The site on this MoaD/ThiS family protein from Alphaproteobacteria posed a problem of mixed chemistry. Its strands offered aromatic and aliphatic surface alongside charges of both signs, while the neighbouring loops presented small side chains and exposed backbone. A binder had to cover the nonpolar parts without burying polar groups unpaired.

Target sequence: MAQEREVTLYGKLADPMGALVRVGGGEHEEPVCAVRARVAALEPRLGELLADPRVRACIDGTMATDGALVGPGHSVEFIPVVSGG

Starting design, a 92-residue minibinder: PLPPGEREREEKRRLFVKSIAYQLMFAFNDFELGEISFDEAIEKARIIIDYVGDEEIFLEALEEARRALSKLAKSQEDLARFLEEVLKLLQQ

Predicted complex (target, then binder):
């Protein structure tokens, strides 16, 4: 069966669906932007939050851009922006 | 071992600390990449300090960020300067 990719959502990103979600594509190498799009499709409010380009990503604890490649079995984390107002 | 309710609270605290550590790491990394100035990176750290509101939690996150950045930073001198200036913000 297809392997799921584990995604961690920090801060307000966790409000719609919780801090941990799983999406398809975990058996493939794919760019972070593909993972972002798949997570965004899970829920409209989460999609709106993830559309903010200031929401950053990490691959297995390493800072990554949306173009960075996520290998099979690796996890992704999305980190919200903190703004002072 | 922690009671069940306390275990859940401790897990949430750990995730919060990790999120703050990542945000500090990105602030410094953006400076190293030339995307923001050093002063802008410090201002981001100040905003994070105010957001967290708890010195002990912030210091835990800063130490986690320091350990990660010590392996990744292009300039250890700039990292040391960043950490020093952030610590000065806490002393005010």
């Amino acid at each position: 069966m297809a392997q799921e990719r584990e995604v961690t959502l920090y801060g307000k990103l966790a409000d719609p669906m919780g801090a941990l979600v799983r999406v398809g594509g975990g058996e493939h190498e794919e760019p972070v932007c593909a993972v972002r799009a798949r997570v965004a499709a899970l829920e409209p409010r989460l999609g709106e939050l993830l559309a903010d380009p200031r929401v950053r990503a990490c691959i297995d604890g390493t800072m990554a851009t949306d173009g960075a490649l996520v290998g099979p079995g690796h996890s992704v984390e999305f980190i919200p922006v903190v703004s002072g107002g | 071992p922690l009671p069940p309710g306390e275990r859940e609270r401790e897990e949430k605290r750990r995730l919060f600390v990790k999120s703050i550590a990542y945000q500090l790491m990105f602030a410094f990394n953006d400076f190293e990449l030339g995307e923001i100035s050093f002063d802008e990176a410090i201002e981001k750290a100040r905003i994070i300090i105010d957001y967290v509101g708890d010195e002990e939690i912030f210091l835990e996150a800063l130490e986690e960020a320091r350990r990660a950045l010590s392996k990744l930073a292009k300039s250890q001198e700039d990292l040391a300067r960043f950490l020093e200036e952030v610590l000065k913000l806490l002393q005010q």

All structures and effects described here came from computation, with no experimental measurement.

The starting binder made most of its contacts through helix 1. Its L15, K18, S19 and Y22 gathered around target Y10, and its Q23 reached target I79 and V82. Further along, binder M25, F26 and N29 met target M63, and binder D30 paired with target R56. From helix 2, I47 and Y51 touched the target's C-terminal tail. Each step was made on the current lead, initially this design.

The first step, K18Q/Q23R/L72E, sharply reduced predicted binding. No reliable bound structure emerged, so only the old contacts offered clues. Binder K18 had formed a salt bridge with target E77, which neutral glutamine could not reproduce, and Q23 had hydrogen-bonded to the backbone of target V82, where arginine may have been too long. L72, in helix 3, had only grazed target M63.

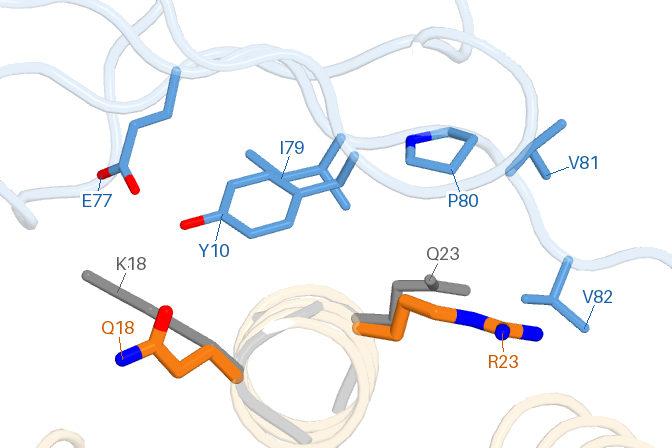
Q23R and K18Q laid onto the earlier design's pose near target Y10, E77 and V82, with old side chains gray, new ones orange and target residues blue. Only one of the repeated predictions is pictured each time, with dashes for its possible hydrogen bonds; the text counts only contacts that most of the models share.

With L15A/Y22F/D30L in place, predicted binding fell steeply, and the binder could not be placed with confidence. The substitutions shortened a side chain lying against target Y10, deleted the hydroxyl that bonded to target E77, and removed the acid paired with target R56. Any of these losses could have mattered.

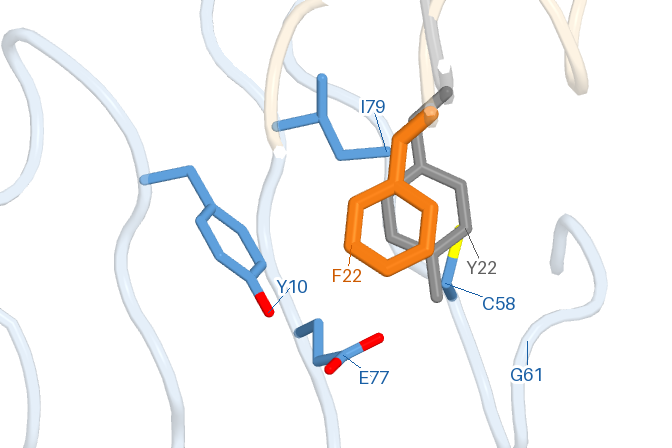
Y22F with target Y10, C58, G61, E77 and I79.

Introduced into this binder, Y22I/F26Y/Y51L was a major setback for modelled binding. The complex was too uncertain to inspect. Binder Y22 had spanned target Y10, C58, G61, E77 and I79, a reach that isoleucine probably lacked. The variant also added a hydroxyl to the ring covering target R56, C58 and M63, and removed the ring beside target V82.

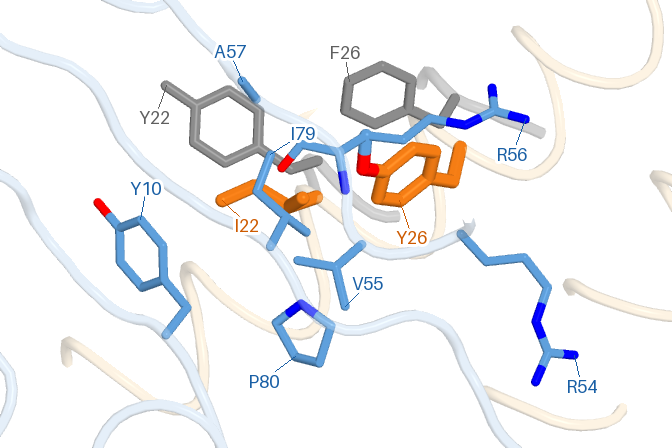
F26Y and Y22I with target residues including Y10, R56 and I79.

After S19N/Q23N/N29D, predicted binding to the target improved. Binder Q23 had hydrogen-bonded to the backbone of target V82, whereas N23 bonded to that of both P80 and V82, suggesting that the shorter amide fitted this loop more closely. Binder N19 stayed against target Y10, and D29 against target M63. Elsewhere, binder F26 gained target I79 and M25 lost target M63. The three substitutions were carried forward together as the current lead.

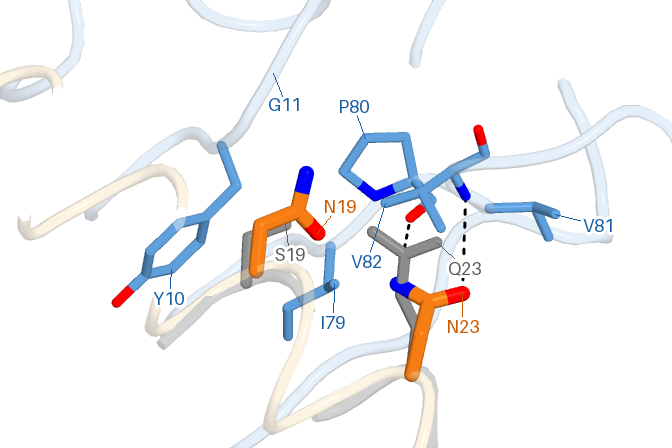
Q23N and S19N with target Y10, I79, P80, V81 and V82.

Relative to the current lead, F26V/D29E greatly weakened predicted binding and left no dependable model of the complex. Binder F26 had covered target R56, C58, M63 and I79, and valine was probably too small to do the same. The longer acid at binder position 29, next to target M63, may also have contributed.

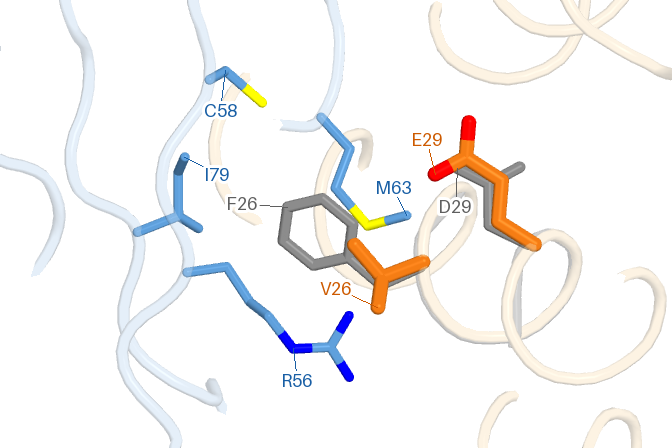
F26V and D29E laid onto the earlier design's pose near target R56, C58, M63 and I79.

With I47M/Y51F in place, computed binding stayed level. Binder M47 touched target S83 as isoleucine had in the current lead, and F51 kept the contact with target V82 while adding S83. The tyrosine hydroxyl therefore seemed dispensable here, but the lead was unchanged.

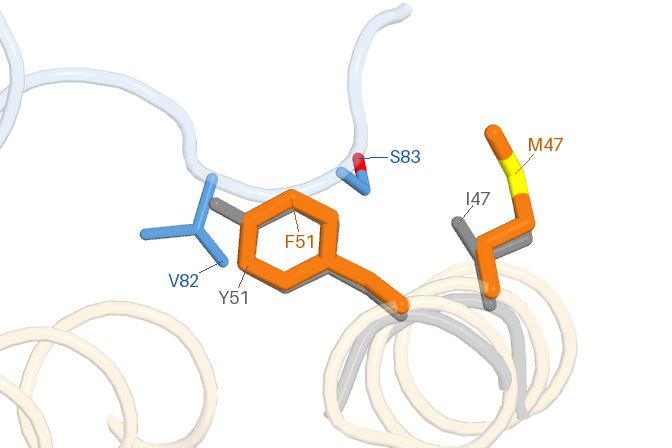
Y51F and I47M with target V82 and S83.

N23L/F26Y/I47F was predicted to be a severe setback, with no trustworthy binding arrangement. Leucine had no side-chain group to replace the hydrogen bonds from binder N23 to the backbone of target P80 and V82. The variant also put a hydroxyl back on the ring at binder position 26 and added bulk near target S83, so the cause could not be singled out.

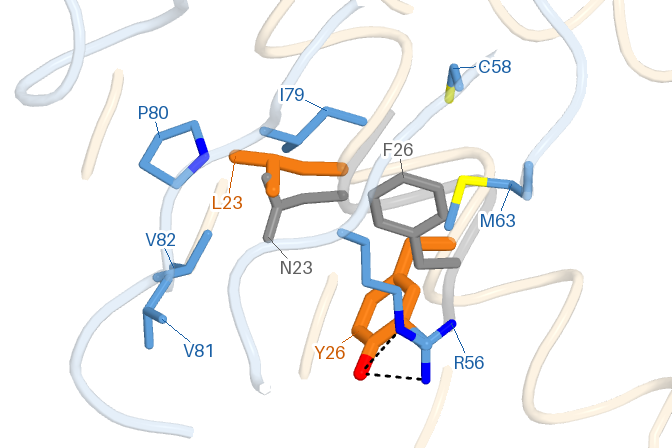
F26Y and N23L with target R56, C58, M63 and I79 through V82.

Modelled binding after N19D/I47L/I48V was much reduced. Binder D19 still met target Y10, L47 shifted from target S83 to G84, and V48 remained against target V82. Binder N23, however, lost its hydrogen bond to the backbone of target P80. A carboxylate near backbone carbonyls may have unsettled this region, although the helix 2 substitutions could also have been responsible.

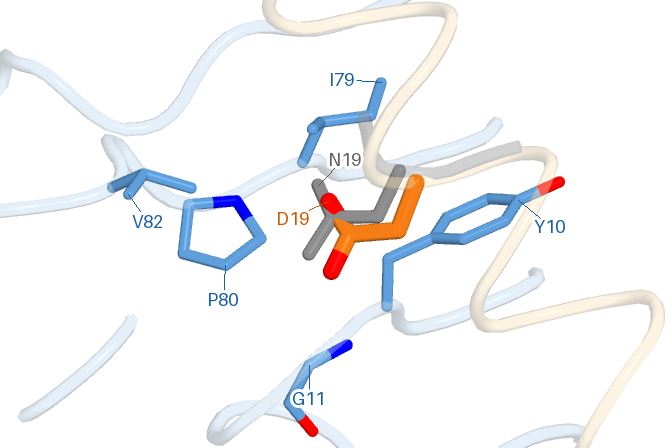
N19D with target Y10, G11, I79, P80 and V82.

The N19S/V52A variant did essentially nothing to predicted binding, and the current lead stood. Serine touched target Y10 as asparagine had, and neither side chain at binder position 52 made a lasting contact. Binder F26 picked up target V81 and I47 picked up target G84, while I48 lost target V82. Since this step restored the original serine, it hinted that the earlier gain owed more to Q23N or N29D.

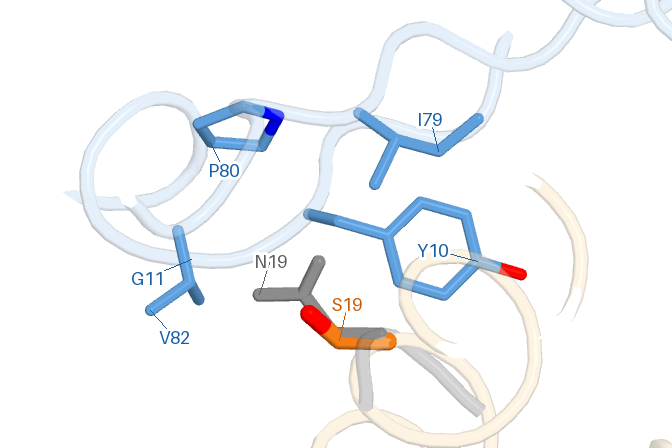
N19S with target Y10, G11, I79, P80 and V82.

With D29F/L33K/I48F in place, predicted binding dropped a long way. Despite its size, binder F29 only brushed target M63, which aspartate had contacted more fully. Binder F48 remained against target V82. At binder position 33, a leucine at the fringe of target M63 became a lysine close to target R56. Repulsion there, perhaps worsened by removing the nearby acid, was one plausible cause.

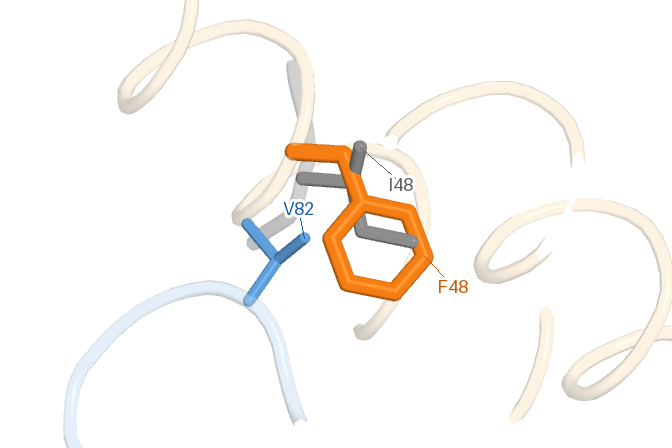
I48F with target V82.

K18A/Y51F proved a large setback for computed binding, and the binder's position became uncertain. Alanine could supply neither the salt bridge to target E77 nor the long aliphatic stem that lysine had laid against target Y10. Because Y51F had been tolerated alongside I47M, K18A was the likelier cause.

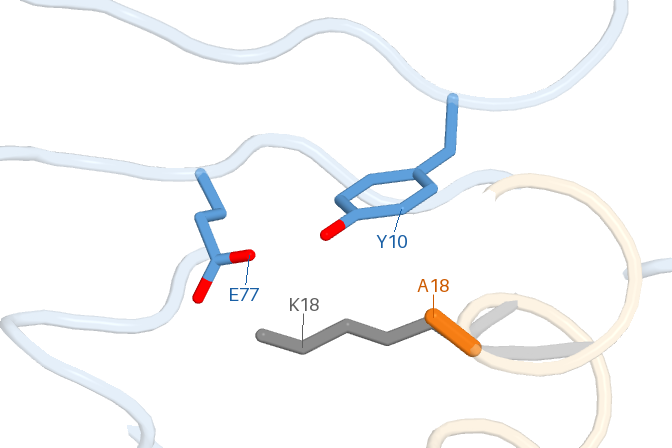
K18A laid onto the earlier design's pose near target Y10 and E77.

After K18R/Y22F, predicted binding was reduced. Binder R18 preserved the salt bridge to target E77 and added a hydrogen bond to target Y10. Binder F22 touched the same residues as tyrosine but lost the hydrogen bond to target E77. The missing hydroxyl was the most evident explanation, though a cost from arginine could not be excluded.

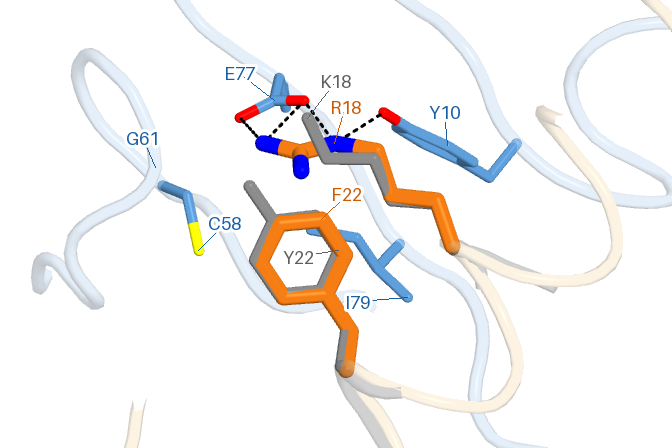
Y22F and K18R with target Y10, C58, G61, E77 and I79.

Compared with the current lead, L15I/N19V/Y22L lowered modelled binding substantially. Binder I15 and V19 both stayed against target Y10, but L22 reached only target C58 and I79, giving up Y10, G61 and E77 along with the hydrogen bond. Binder F26 also lost target C58, while M25 regained target M63. Leucine seemed unable to fill the ring's place, and the two new beta-branched residues may have strained the helix.

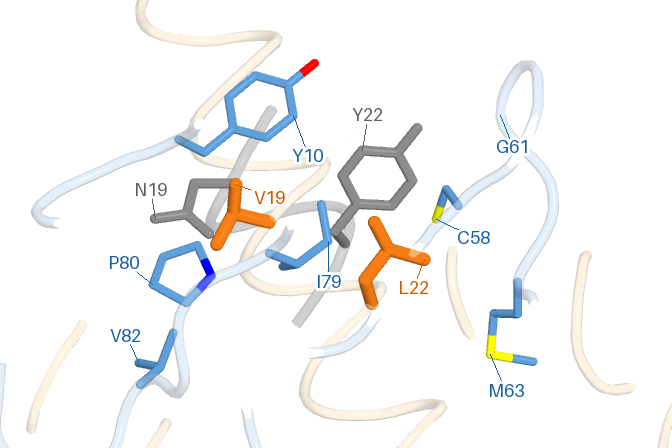
Y22L and N19V with target residues including Y10, C58, G61 and I79.

With N23D/F26K/I47L in place, predicted binding fell heavily, and no credible complex was obtained. Aspartate resembled binder N23 in shape but could not donate a hydrogen bond to the target backbone. Lysine at binder position 26 replaced a broad nonpolar ring with a positive charge near target R56. Either could have outweighed the conservative substitution beside target S83.

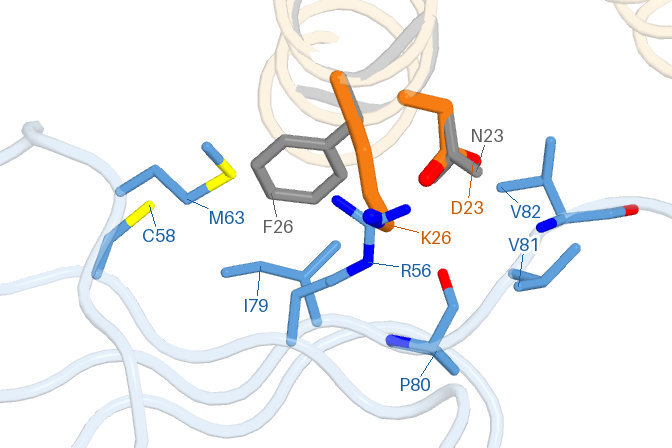
N23D and F26K laid onto the earlier design's pose near target R56, M63, P80 and V82.

Introduced into the current lead, L33K/V52L was an improvement for predicted binding. Neither new side chain held a consistent target contact, so the contacts gave no direct explanation. Binder K33 was no longer seen close to target R56, in a design that retained D29. Elsewhere, binder F16 gained target V82, and N19 reached target P80 and hydrogen-bonded to its backbone, while F26 lost target I79 and I48 lost target V82. A small shift in helix packing was possible. Both substitutions entered the current lead.

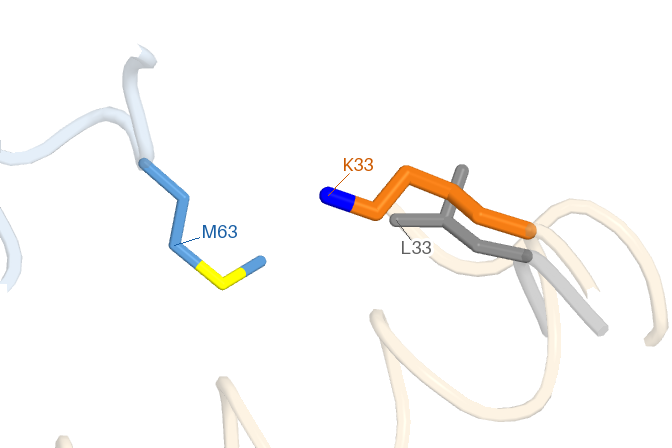
L33K with target M63.

Expected binding after L15I/N23V/Y51W was far lower, and the binding mode was unresolved. Valine removed the amide that had bonded to the backbone of target P80 and V82. Tryptophan enlarged a ring that already lay along target V82, S83 and G84, and isoleucine altered the shape presented to target Y10. Their separate effects remained unknown.

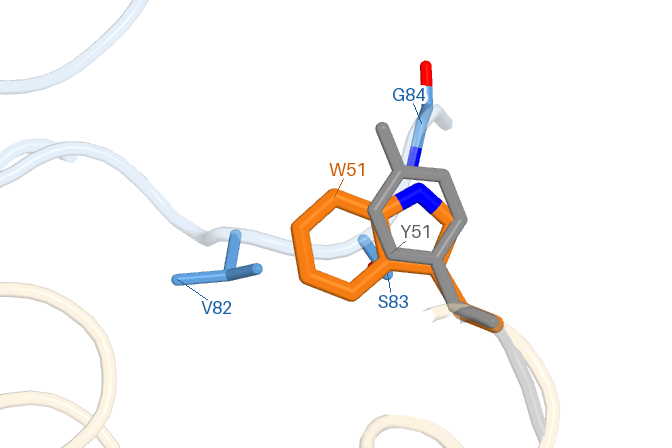
Y51W with target V82, S83 and G84.

The best design overall carried S19N/Q23N/N29D/L33K/V52L. Its interface was modelled with confidence, and its predicted binding was far better than that of the start.

Final design: PLPPGEREREEKRRLFVKNIAYNLMFAFDDFEKGEISFDEAIEKARIIIDYLGDEEIFLEALEEARRALSKLAKSQEDLARFLEEVLKLLQQ

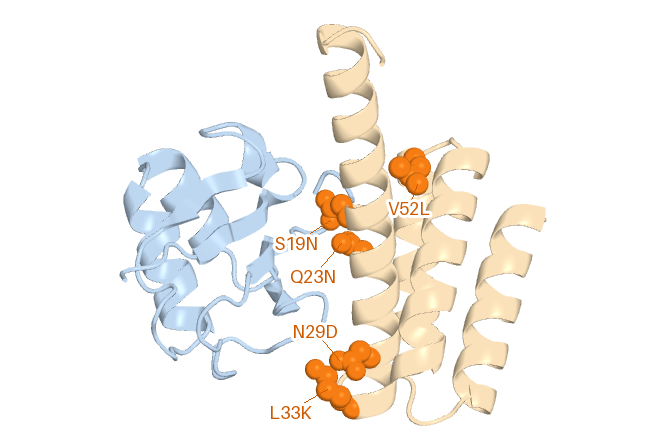
The whole final complex, with the target pale blue, the binder pale orange and side chains that differ from the start shown as orange spheres.

Because substitutions always came in groups, preferences at single positions were inferences. The predictions favored a binder helix that met target E77 with both a positive side chain at position 18, lysine in the best design, and the hydroxyl of Y22, whose ring also covered target Y10, C58 and I79. They favored phenylalanine at binder position 26 over target R56, C58 and M63, with D29 beside target M63 and D30 paired to target R56. The backbone of target P80 and V82 was best served by a short neutral amide at binder position 23, supported by a small neutral polar residue at 19. Binder L15 lay against target Y10, and F16, I20 and Y51 surrounded target V82, with phenylalanine also tolerated at 51.

The predictions argued against removing the charge at binder position 18, losing the hydroxyl or ring at 22, replacing the phenylalanine at 26, and placing charged or purely nonpolar side chains at 23. An acid at 19 and a positive charge held close to target R56 also appeared only in variants that fared poorly.